Q: The target is a NIPSNAP family containing protein from Labrys: MIYQLRIYEIFEHNKAAFHARFRDHAVRIMKTYGFDFVSLWETATPERTEFVYLLRWPDAETMKAAWDRFMADEEWQRIKNETVARDGKMVGAIEDRTMQAVDYAPVI

The starting antibody Fv, numbered sequentially along each chain, is: VH: QVQLVESGGNVVQPGRSLRLSCTASGFTFSDYSMHWVRQAPDKGLEWVAIIWYDSSVKFYADSVKGRFTISRDNSKDTLYLQMNSLRAEDTAVYYCAKDEVKTPPGFGMDVWGQGTTVTVSS VL: DIQMTQSPSTLSASVGDRVTITCRASQSVKKFFAWYQQKPGKAPKLLIYKASTLQSGVPSRFSGSGSGTEFTLTISGLQPDDFATYYCQQSLLIFTFGQGTKVEIK

A model of the two together, with the target as the first chain:
């Protein structure tokens, strides 16, 4: 069991459009490829607003295969292109961390 | 001409090991994911395993997981299947097959070898 | 695991017939779905991929339809060369073939 932490820079001027795209399209499409969402959050620092989500995977092979397929999904590609044209760039920097639970971690 | 040729099929006793090879020609082997598929006598097709073009991902059918290992050597354009702890139910013709697209795989297996026969009997 | 159920298991037909073979997945596979033809003693041949796209060199009398959980292979005007076994396959979550449909001459 491995975990994947995703941290997106998002922008205050169009974060409503970002959340609409993620909530109404990305989550649904990602789930069809076996993405298992543990939780999703928004946070703000003085420097930027961030969208954070935690994924759970049985192993690294399953994670890579799911990401490769999601990123190539034709419906998702169309939605990204349409929303960027309509609302502009919605995601800035992305941080990505693959993690293993330590043996004293609570079960999640 | 795109071609896949399997070899290494044999008659062996249960519990023994066997290694199959599949030699590719006529395409850039290192661009494509590869599969093993088997067919028992008078039975349907059973998918066995896949390996990504760069060996970064391997998946196995539950029936062979823990006993079979798929591998490839892109410098030799060769796909392998190491089969350990063979059982009577592993008796089949084994095909290697090329995935139709570079990445991600999964849209179909467009080129197949002729097959190599593995018989597991006491 | 995604289970694939083909129907019928065996089908008797005459040259010129329209033949329909159905495959059902236990959960949505979207368009990660293919059809194969196999003749005795030969390797399988890809007919249709992405549920409905005809592979190069396959006659236009073959067509595929469906998405999600239910898929259909249709042969319009069955020819002598079409008497074979047909397999469906899902490729969304690992890879699973259906059990096959044998199309026999009546």
């Amino acid at each position: 069991m491995i975990y994947q932490l995703r941290i997106y820079e998002i922008f205050e001027h169009n974060k409503a459009a970002f959340h609409a795209r993620f909530r109404d399209h990305a989550v649904r499409i990602m789930k069809t490829y076996g993405f298992d969402f543990v939780s999703l959050w928004e946070t703000a620092t003085p420097e930027r607003t961030e969208f954070v989500y935690l994924l759970r995977w049985p192993d690294a092979e399953t994670m890579k295969a799911a990401w490769d397929r999601f990123m190539a999904d034709e419906e998702w590609q169309r939605i990204k292109n349409e929303t960027v044209a309509r609302d502009g760039k919605m995601v800035g920097a992305i941080e990505d961390r693959t993690m293993q639970a330590v043996d004293y971690a609570p079960v999640i | 001409q795109v071609q896949l040729v399997e070899s290494g099929g044999n008659v062996v006793q249960p519990g023994r090991s066997l290694r199959l090879s599949c030699t590719a020609s006529g395409f850039t082997f290192s661009d494509y994911s590869m599969h093993w598929v088997r067919q028992a006598p008078d039975k349907g097709l059973e998918w066995v395993a896949i390996i990504w073009y760069d060996s970064s991902v391997k998946f196995y059918a539950d029936s062979v997981k823990g006993r079979f290992t798929i591998s490839r050597d892109n410098s030799k354009d060769t796909l392998y299947l190491q089969m350990n702890s063979l059982r009577a139910e592993d008796t089949a013709v084994y095909y290697c097959a090329k995935d139709e697209v570079k990445t991600p795989p999964g849209f179909g297996m467009d080129v197949w070898g002729q097959g190599t026969t593995v018989t597991v009997s006491s | 695991d995604i289970q694939m159920t083909q129907s019928p298991s065996t089908l008797s037909a005459s040259v010129g017939d329209r033949v329909t073979i159905t495959c059902r997945a236990s959960q949505s596979v979207k368009k990660f779905f293919a059809w194969y033809q196999q003749k005795p003693g030969k390797a399988p041949k890809l007919l249709i991929y992405k549920a409905s796209t005809l592979q190069s060199g396959v006659p236009s009398r073959f067509s595929g339809s469906g998405s999600g959980t239910e898929f259909t292979l249709t042969i319009s005007g069955l020819q002598p060369d079409d008497f074979a076994t047909y397999y469906c396959q899902q490729s969304l979550l690992i890879f699973t073939f259906g059990q096959g449909t044998k199309v026999e001459i009546k």

All structures and binding effects here are predicted, not measured.

Is binding predicted to be tighter or looser after VH T103K?

A: Neither, really. In CDR-H3, neither Thr103 nor the longer, positively charged lysine keeps a steady contact with the target. The starting design remains the template.

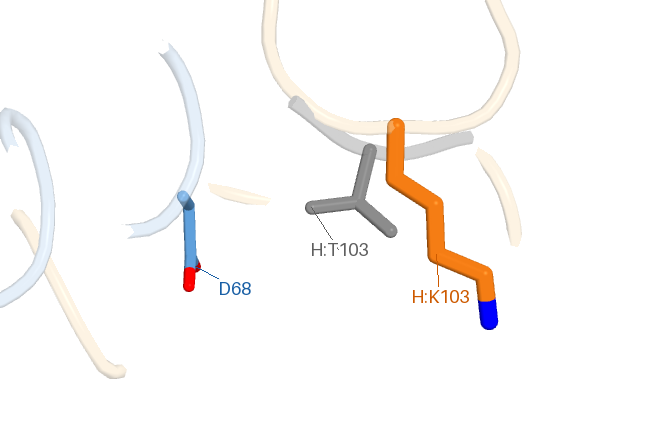
VH T103K near target Asp68, with the old side chain gray, the new one orange and the target blue. These views use one predicted model apiece and draw its polar contacts as dashes; some don't hold up in repeat predictions, and the text doesn't count them.

Q: Could you say whether VH W52Y is favourable for binding?

A: It is predicted to be favourable, and becomes the template. Trp52 in CDR-H2 rests against target Ala65 and hydrogen-bonds to target Asp68, whereas the smaller tyrosine only grazes them. VL Lys30 gains packing against target Tyr33, while VH Ser56 loses its packing against target Lys64. The smaller ring may let the antibody settle differently, since its own contacts don't explain the gain.

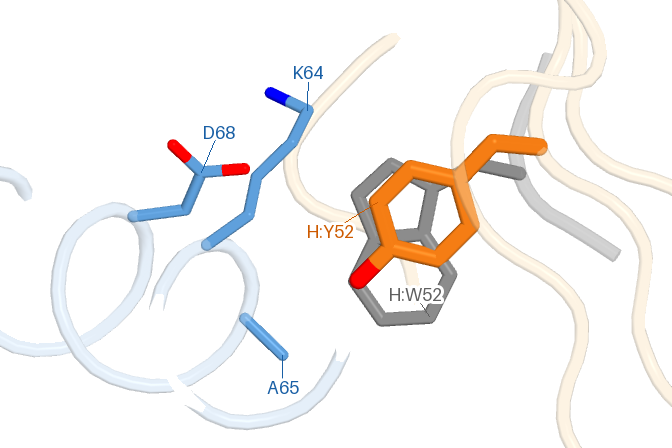
VH W52Y with target Lys64, Ala65 and Asp68.

Q: Evaluate the effect of VH S56E, F59T and F107D on affinity.

A: Predicted affinity falls sharply, and the variant has no reliable placement on the target. In the template, VH Phe59 lies against target Glu61, Thr62 and Ala65, while VH Ser56 and Phe107 just brush target Lys64 and Arg69, respectively. Losing that broad aromatic contact is a plausible cause, though the added acids may contribute.

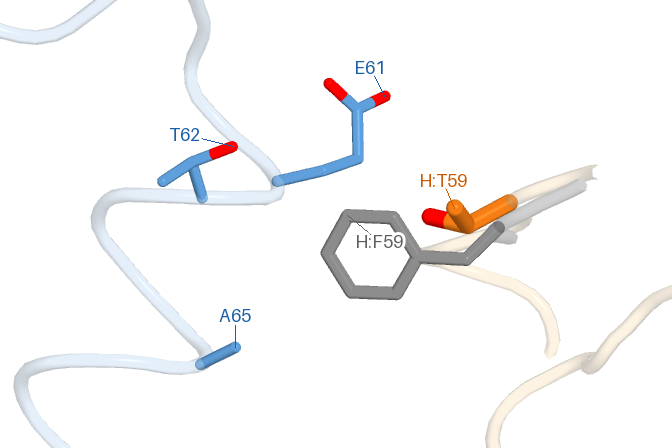
VH F59T laid onto the template's pose, with target Glu61, Thr62 and Ala65.

Q: Tighter or looser binding after VH K102E?

A: Predicted binding is about the same, so the template stays. The mutation reverses a CDR-H3 charge, but neither side chain steadily engages the target.

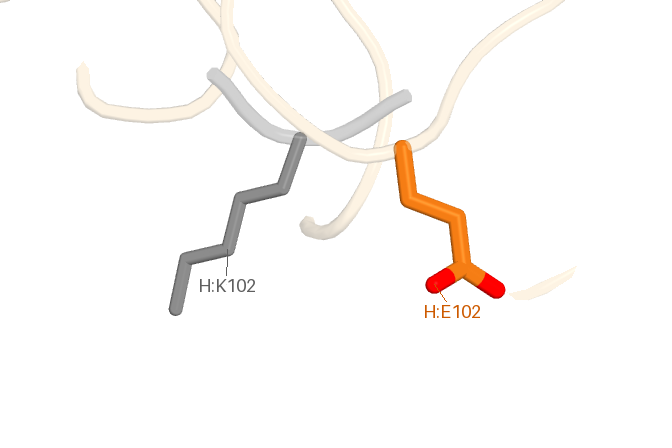
VH K102E, with no target residue close enough to draw.

Q: Is VL L92E a favourable change?

A: No, it is predicted to be strongly unfavourable, leaving the bound arrangement uncertain. Leu92 in CDR-L3 packs against target Tyr33 and makes a backbone hydrogen bond to target Arg69. Glutamate offers the same backbone, so the likely problem is a charge replacing a hydrophobic side chain beside the aromatic ring.

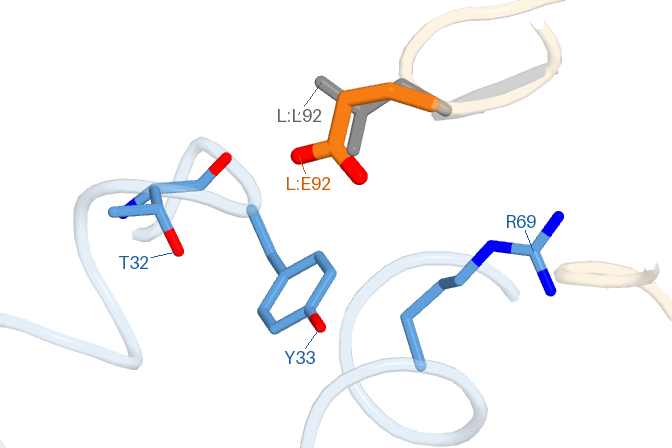
VL L92E laid onto the template's pose, with target Thr32, Tyr33 and Arg69.

Q: How do VH T103K and P105A with VL K30T affect affinity?

A: Computed affinity drops steeply, with no dependable pose. In the template, VL Lys30 packs against and hydrogen-bonds to target Thr32 and Tyr33, and forms a salt bridge with target Asp73, which short, neutral threonine cannot do. VH Pro105 makes a backbone hydrogen bond to target Arg69, and alanine may loosen its loop. Since T103K alone is neutral in the starting design, suspicion falls on the other mutations.

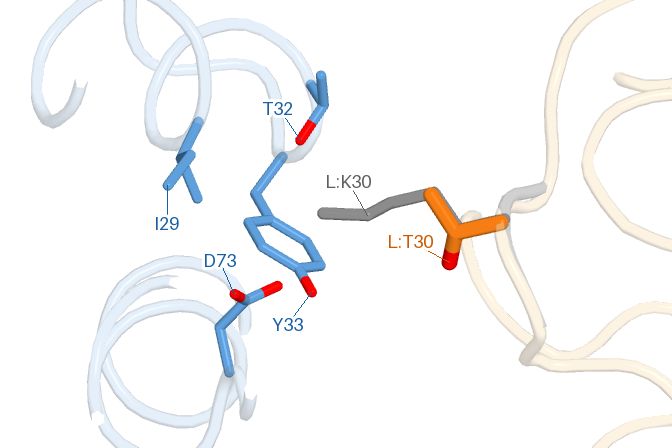
VL K30T laid onto the template's pose, with target Ile29, Thr32, Tyr33 and Asp73.

Q: Does VL F33L tighten or loosen binding?

A: It tightens predicted binding and joins the template. Neither phenylalanine nor leucine at this CDR-L1 position has a lasting target contact, so the contacts offer no explanation. An indirect effect on the loop's shape is possible.

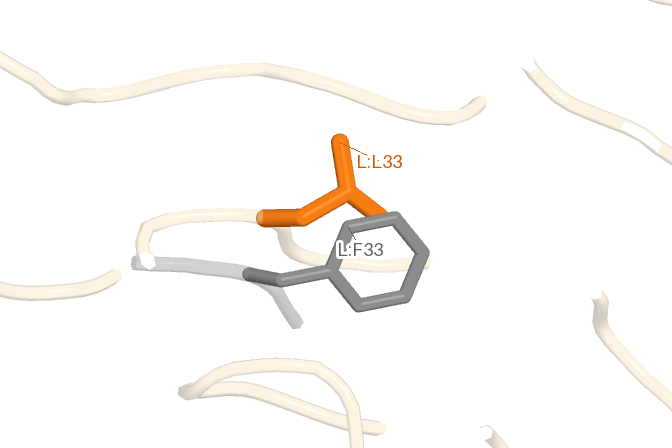
VL F33L, with no target residue close enough to draw.

Q: Are VH V57Q and G106Q with VL S91Q favourable?

A: No, the prediction is far worse, and the complex cannot be placed confidently. VH Val57 normally sits against target Glu61 and Lys64, while VH Gly106 and VL Ser91 make backbone hydrogen bonds to target Arg69. Glutamines might crowd that arginine or disrupt the valine's packing, but their effects can't be separated.

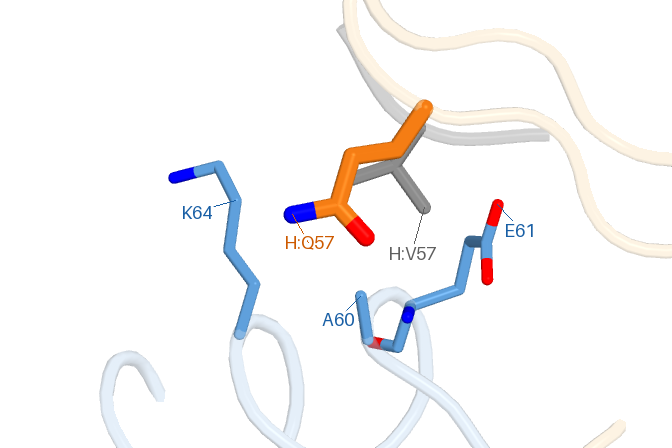
VH V57Q laid onto the template's pose, with target Ala60, Glu61 and Lys64.

Q: Tighter or looser after VH S56Q, P105N and G106S?

A: Much looser, by prediction, with no trustworthy pose. In the template, VH Ser56 only skims target Lys64, but VH Pro105 packs against target Arg69 and VH Gly106 hydrogen-bonds to it through the backbone. Proline restricts a backbone and glycine permits unusual turns, so replacing both may reshape the loop around the arginine.

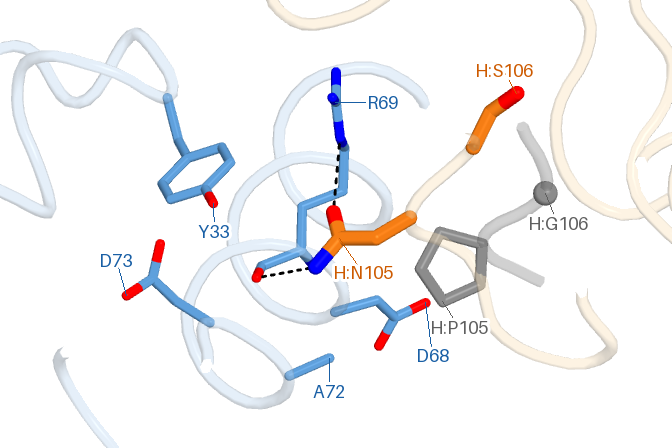
VH P105N and G106S with target Tyr33, Asp68, Arg69, Ala72 and Asp73.

Q: Could you say whether VH F107Y with VL L92P and L93M favours binding?

A: The combination is predicted to be very unfavourable, and its contacts are uncertain. It replaces VL Leu92, which meets target Tyr33 and Arg69, and VL Leu93, which covers target Ala65 and Ala66. VH Phe107 hardly reaches the arginine. Proline could distort the hydrogen-bonding backbone of CDR-L3, although no variant isolates it.

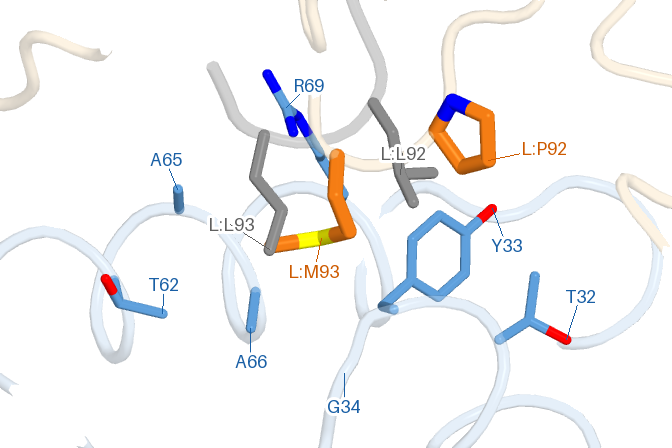
VL L92P and L93M with target residues including Tyr33, Ala65, Ala66 and Arg69.

Q: Evaluate the effect of VH P105L with VL F32I and S91R.

A: Expected affinity decreases greatly, and no convincing pose emerges. VH Pro105, VL Phe32 and VL Ser91 all contact target Arg69 in the template, and the phenylalanine also packs against target Tyr33. A new arginine could crowd and repel the target's, while the other mutations may spoil the surrounding fit.

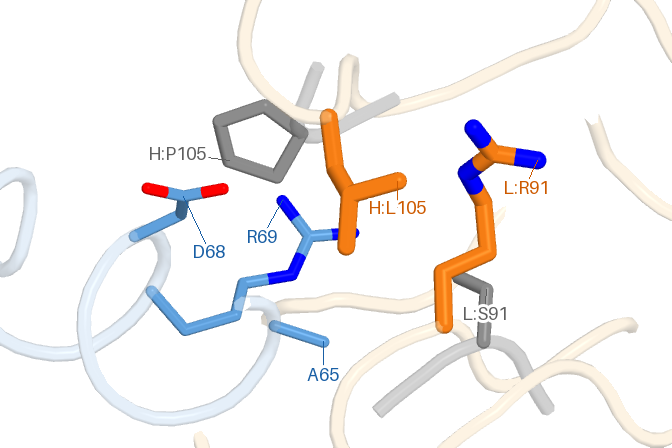
VH P105L and VL S91R with target Ala65, Asp68 and Arg69.

Q: Is binding tighter or looser with VH P104L?

A: Neither, in the prediction, so the template stands. VH Pro104 has no steady target contact in this template, and leucine merely brushes target Ala72. VH Tyr52 also loses packing that it has here against target Lys64.

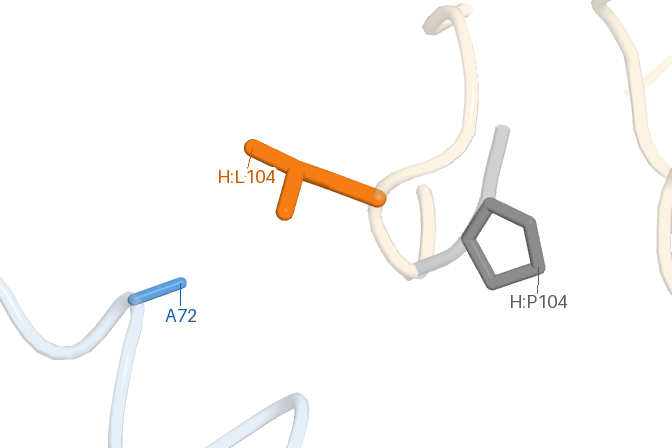
VH P104L with target Ala72.

Q: Are VL F32T, S91G and L93Y favourable together?

A: No, predicted binding weakens. VL Thr32 gives up the ring's packing against target Tyr33 and Arg69, only grazing the latter. VL Tyr93 meets target Tyr33 instead of Ala65 and Ala66, while VL Gly91 retains the backbone bond to target Arg69.

Elsewhere, VH Ser56 and Pro104 gain packing, but VH Pro105 loses its packing and Gly106 its hydrogen bond with that arginine, and VL Lys30 loses its hydrogen bond to target Thr32. The losses apparently outweigh the gains.

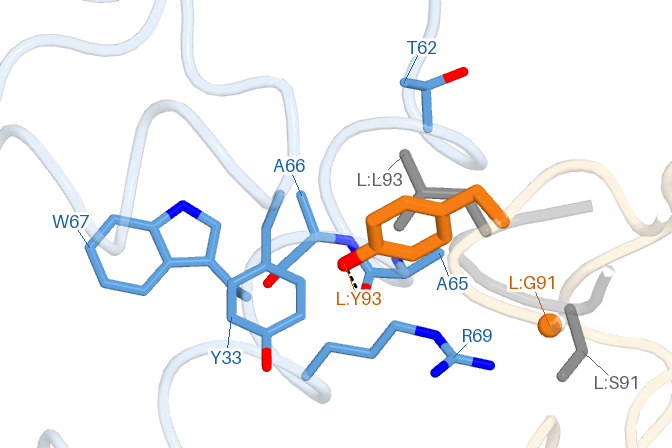
VL L93Y and S91G with target residues including Tyr33, Ala65, Ala66 and Arg69.

Q: What does VH K102E do to affinity in the current template?

A: Predicted affinity decreases, so lysine stays. Again neither residue holds a target contact, leaving the loss unexplained. The same mutation is neutral before VL F33L, which suggests its effect depends on the surrounding sequence.

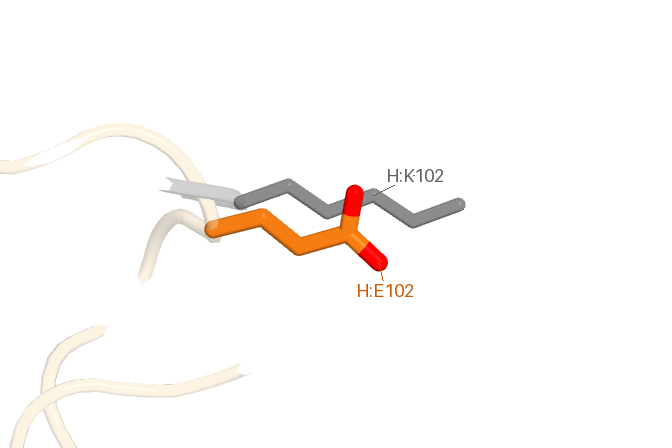
VH K102E, with no target residue near enough to show.

Q: Tighter or looser after VH D99E and P104L with VL S91G?

A: Tighter, as modelled, and this variant becomes the template. Unlike the proline, VH Leu104 packs against target Asp68 and Arg69. VL Gly91 keeps serine's backbone bond to that arginine, and neither acid at VH 99 steadily contacts the target.

VH Tyr52 gains a hydrogen bond to target Arg69, and VH Ser56 takes over its packing against target Lys64. VH Pro105's packing and Gly106's hydrogen bond with the arginine disappear. Because P104L alone is neutral, its companions may help seat the leucine, but the credit belongs to the combination.

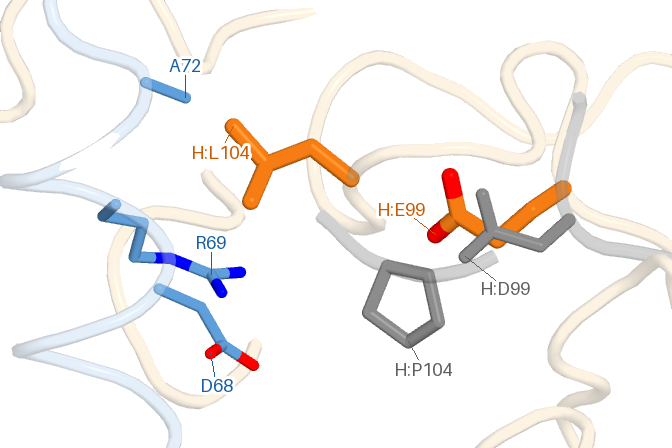
VH P104L and D99E with target Asp68, Arg69 and Ala72.

Q: Would VH Y52Q and L104R with VL F32Y be favourable?

A: No, the prediction is strongly unfavourable, without a reliable pose. In the template, VH Tyr52 hydrogen-bonds to target Arg69, and VH Leu104 and VL Phe32 pack against it. An arginine at VH 104 might repel it despite nearby target Asp68, though either aromatic replacement could also matter.

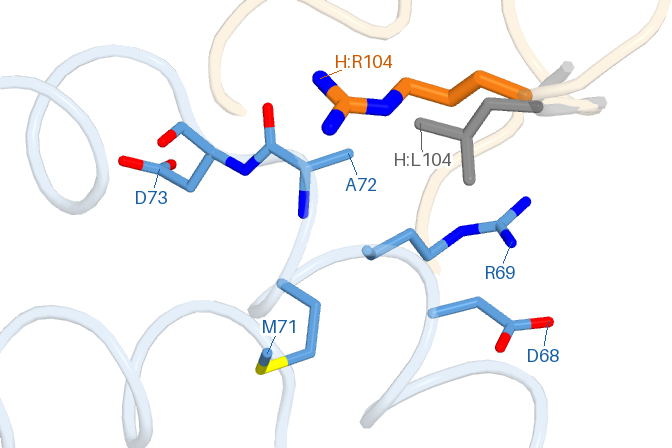
VH L104R laid onto the template's pose, with target residues including Asp68, Arg69 and Ala72.

Q: Evaluate the effect of VH Y52R and L104F with VL S28N on affinity.

A: Computed affinity falls markedly, and the binding geometry is unresolved. VL Ser28 scarcely touches target Thr32, so the VH mutations seem likelier causes. One turns a hydrogen-bond partner of target Arg69 into a like charge, and the other puts a bulky ring where leucine fits against target Asp68 and Arg69.

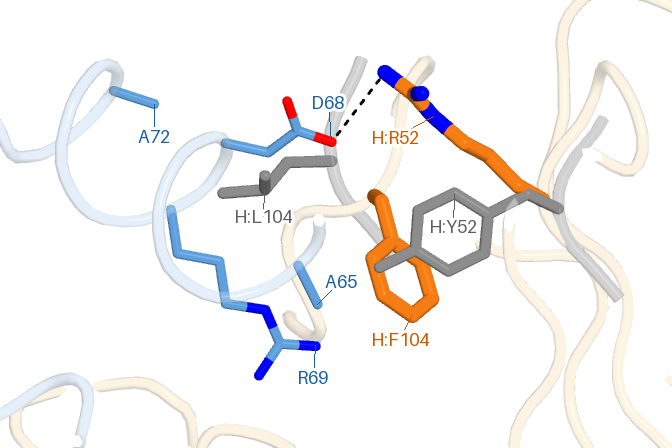
VH L104F and Y52R with target Ala65, Asp68, Arg69 and Ala72.

Q: Which design is best overall?

A: The one carrying VH W52Y, D99E and P104L with VL F33L and S91G. It is predicted to bind far better than the start, with moderate confidence in its interface.

Its sequence is: VH: QVQLVESGGNVVQPGRSLRLSCTASGFTFSDYSMHWVRQAPDKGLEWVAIIYYDSSVKFYADSVKGRFTISRDNSKDTLYLQMNSLRAEDTAVYYCAKEEVKTLPGFGMDVWGQGTTVTVSS VL: DIQMTQSPSTLSASVGDRVTITCRASQSVKKFLAWYQQKPGKAPKLLIYKASTLQSGVPSRFSGSGSGTEFTLTISGLQPDDFATYYCQQGLLIFTFGQGTKVEIK

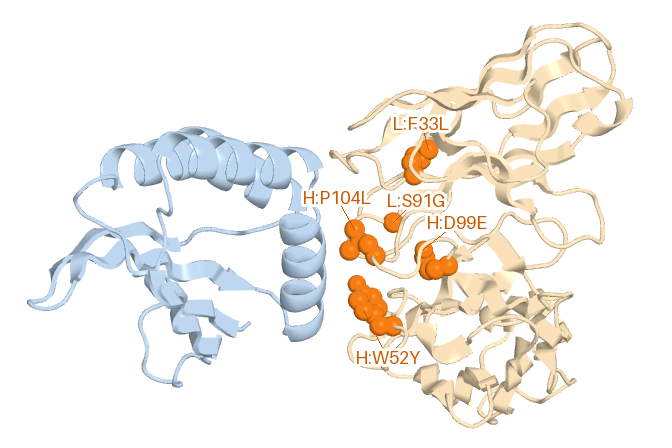
The whole final complex, with the target pale blue, the binder pale orange and side chains that differ from the start as orange spheres.

Q: What does this target want from a binder?

A: The predictions favour surrounding target Arg69 with uncharged partners: hydrogen bonds from VH Tyr52, backbone bonds from VH Pro105, VL Gly91 and VL Leu92, and packing from VH Leu104 and aromatic VL Phe32.

They also favour hydrophobic side chains along the target's helices. VL Phe32 and Leu92 meet target Tyr33, VL Leu93 covers target Ala65 and Ala66, and VH Val57 and Phe59 span the patch from target Glu61 to Ala65. Positive charge suits VL Lys30 and Lys50, opposite target Asp73 and Glu74.

The clearest thing to avoid is an acid at VL 92. Larger residues at VL 91 or VH 106, arginines beside target Arg69, and replacing VH Pro105 also look unfavourable, though that evidence comes only from combined mutations.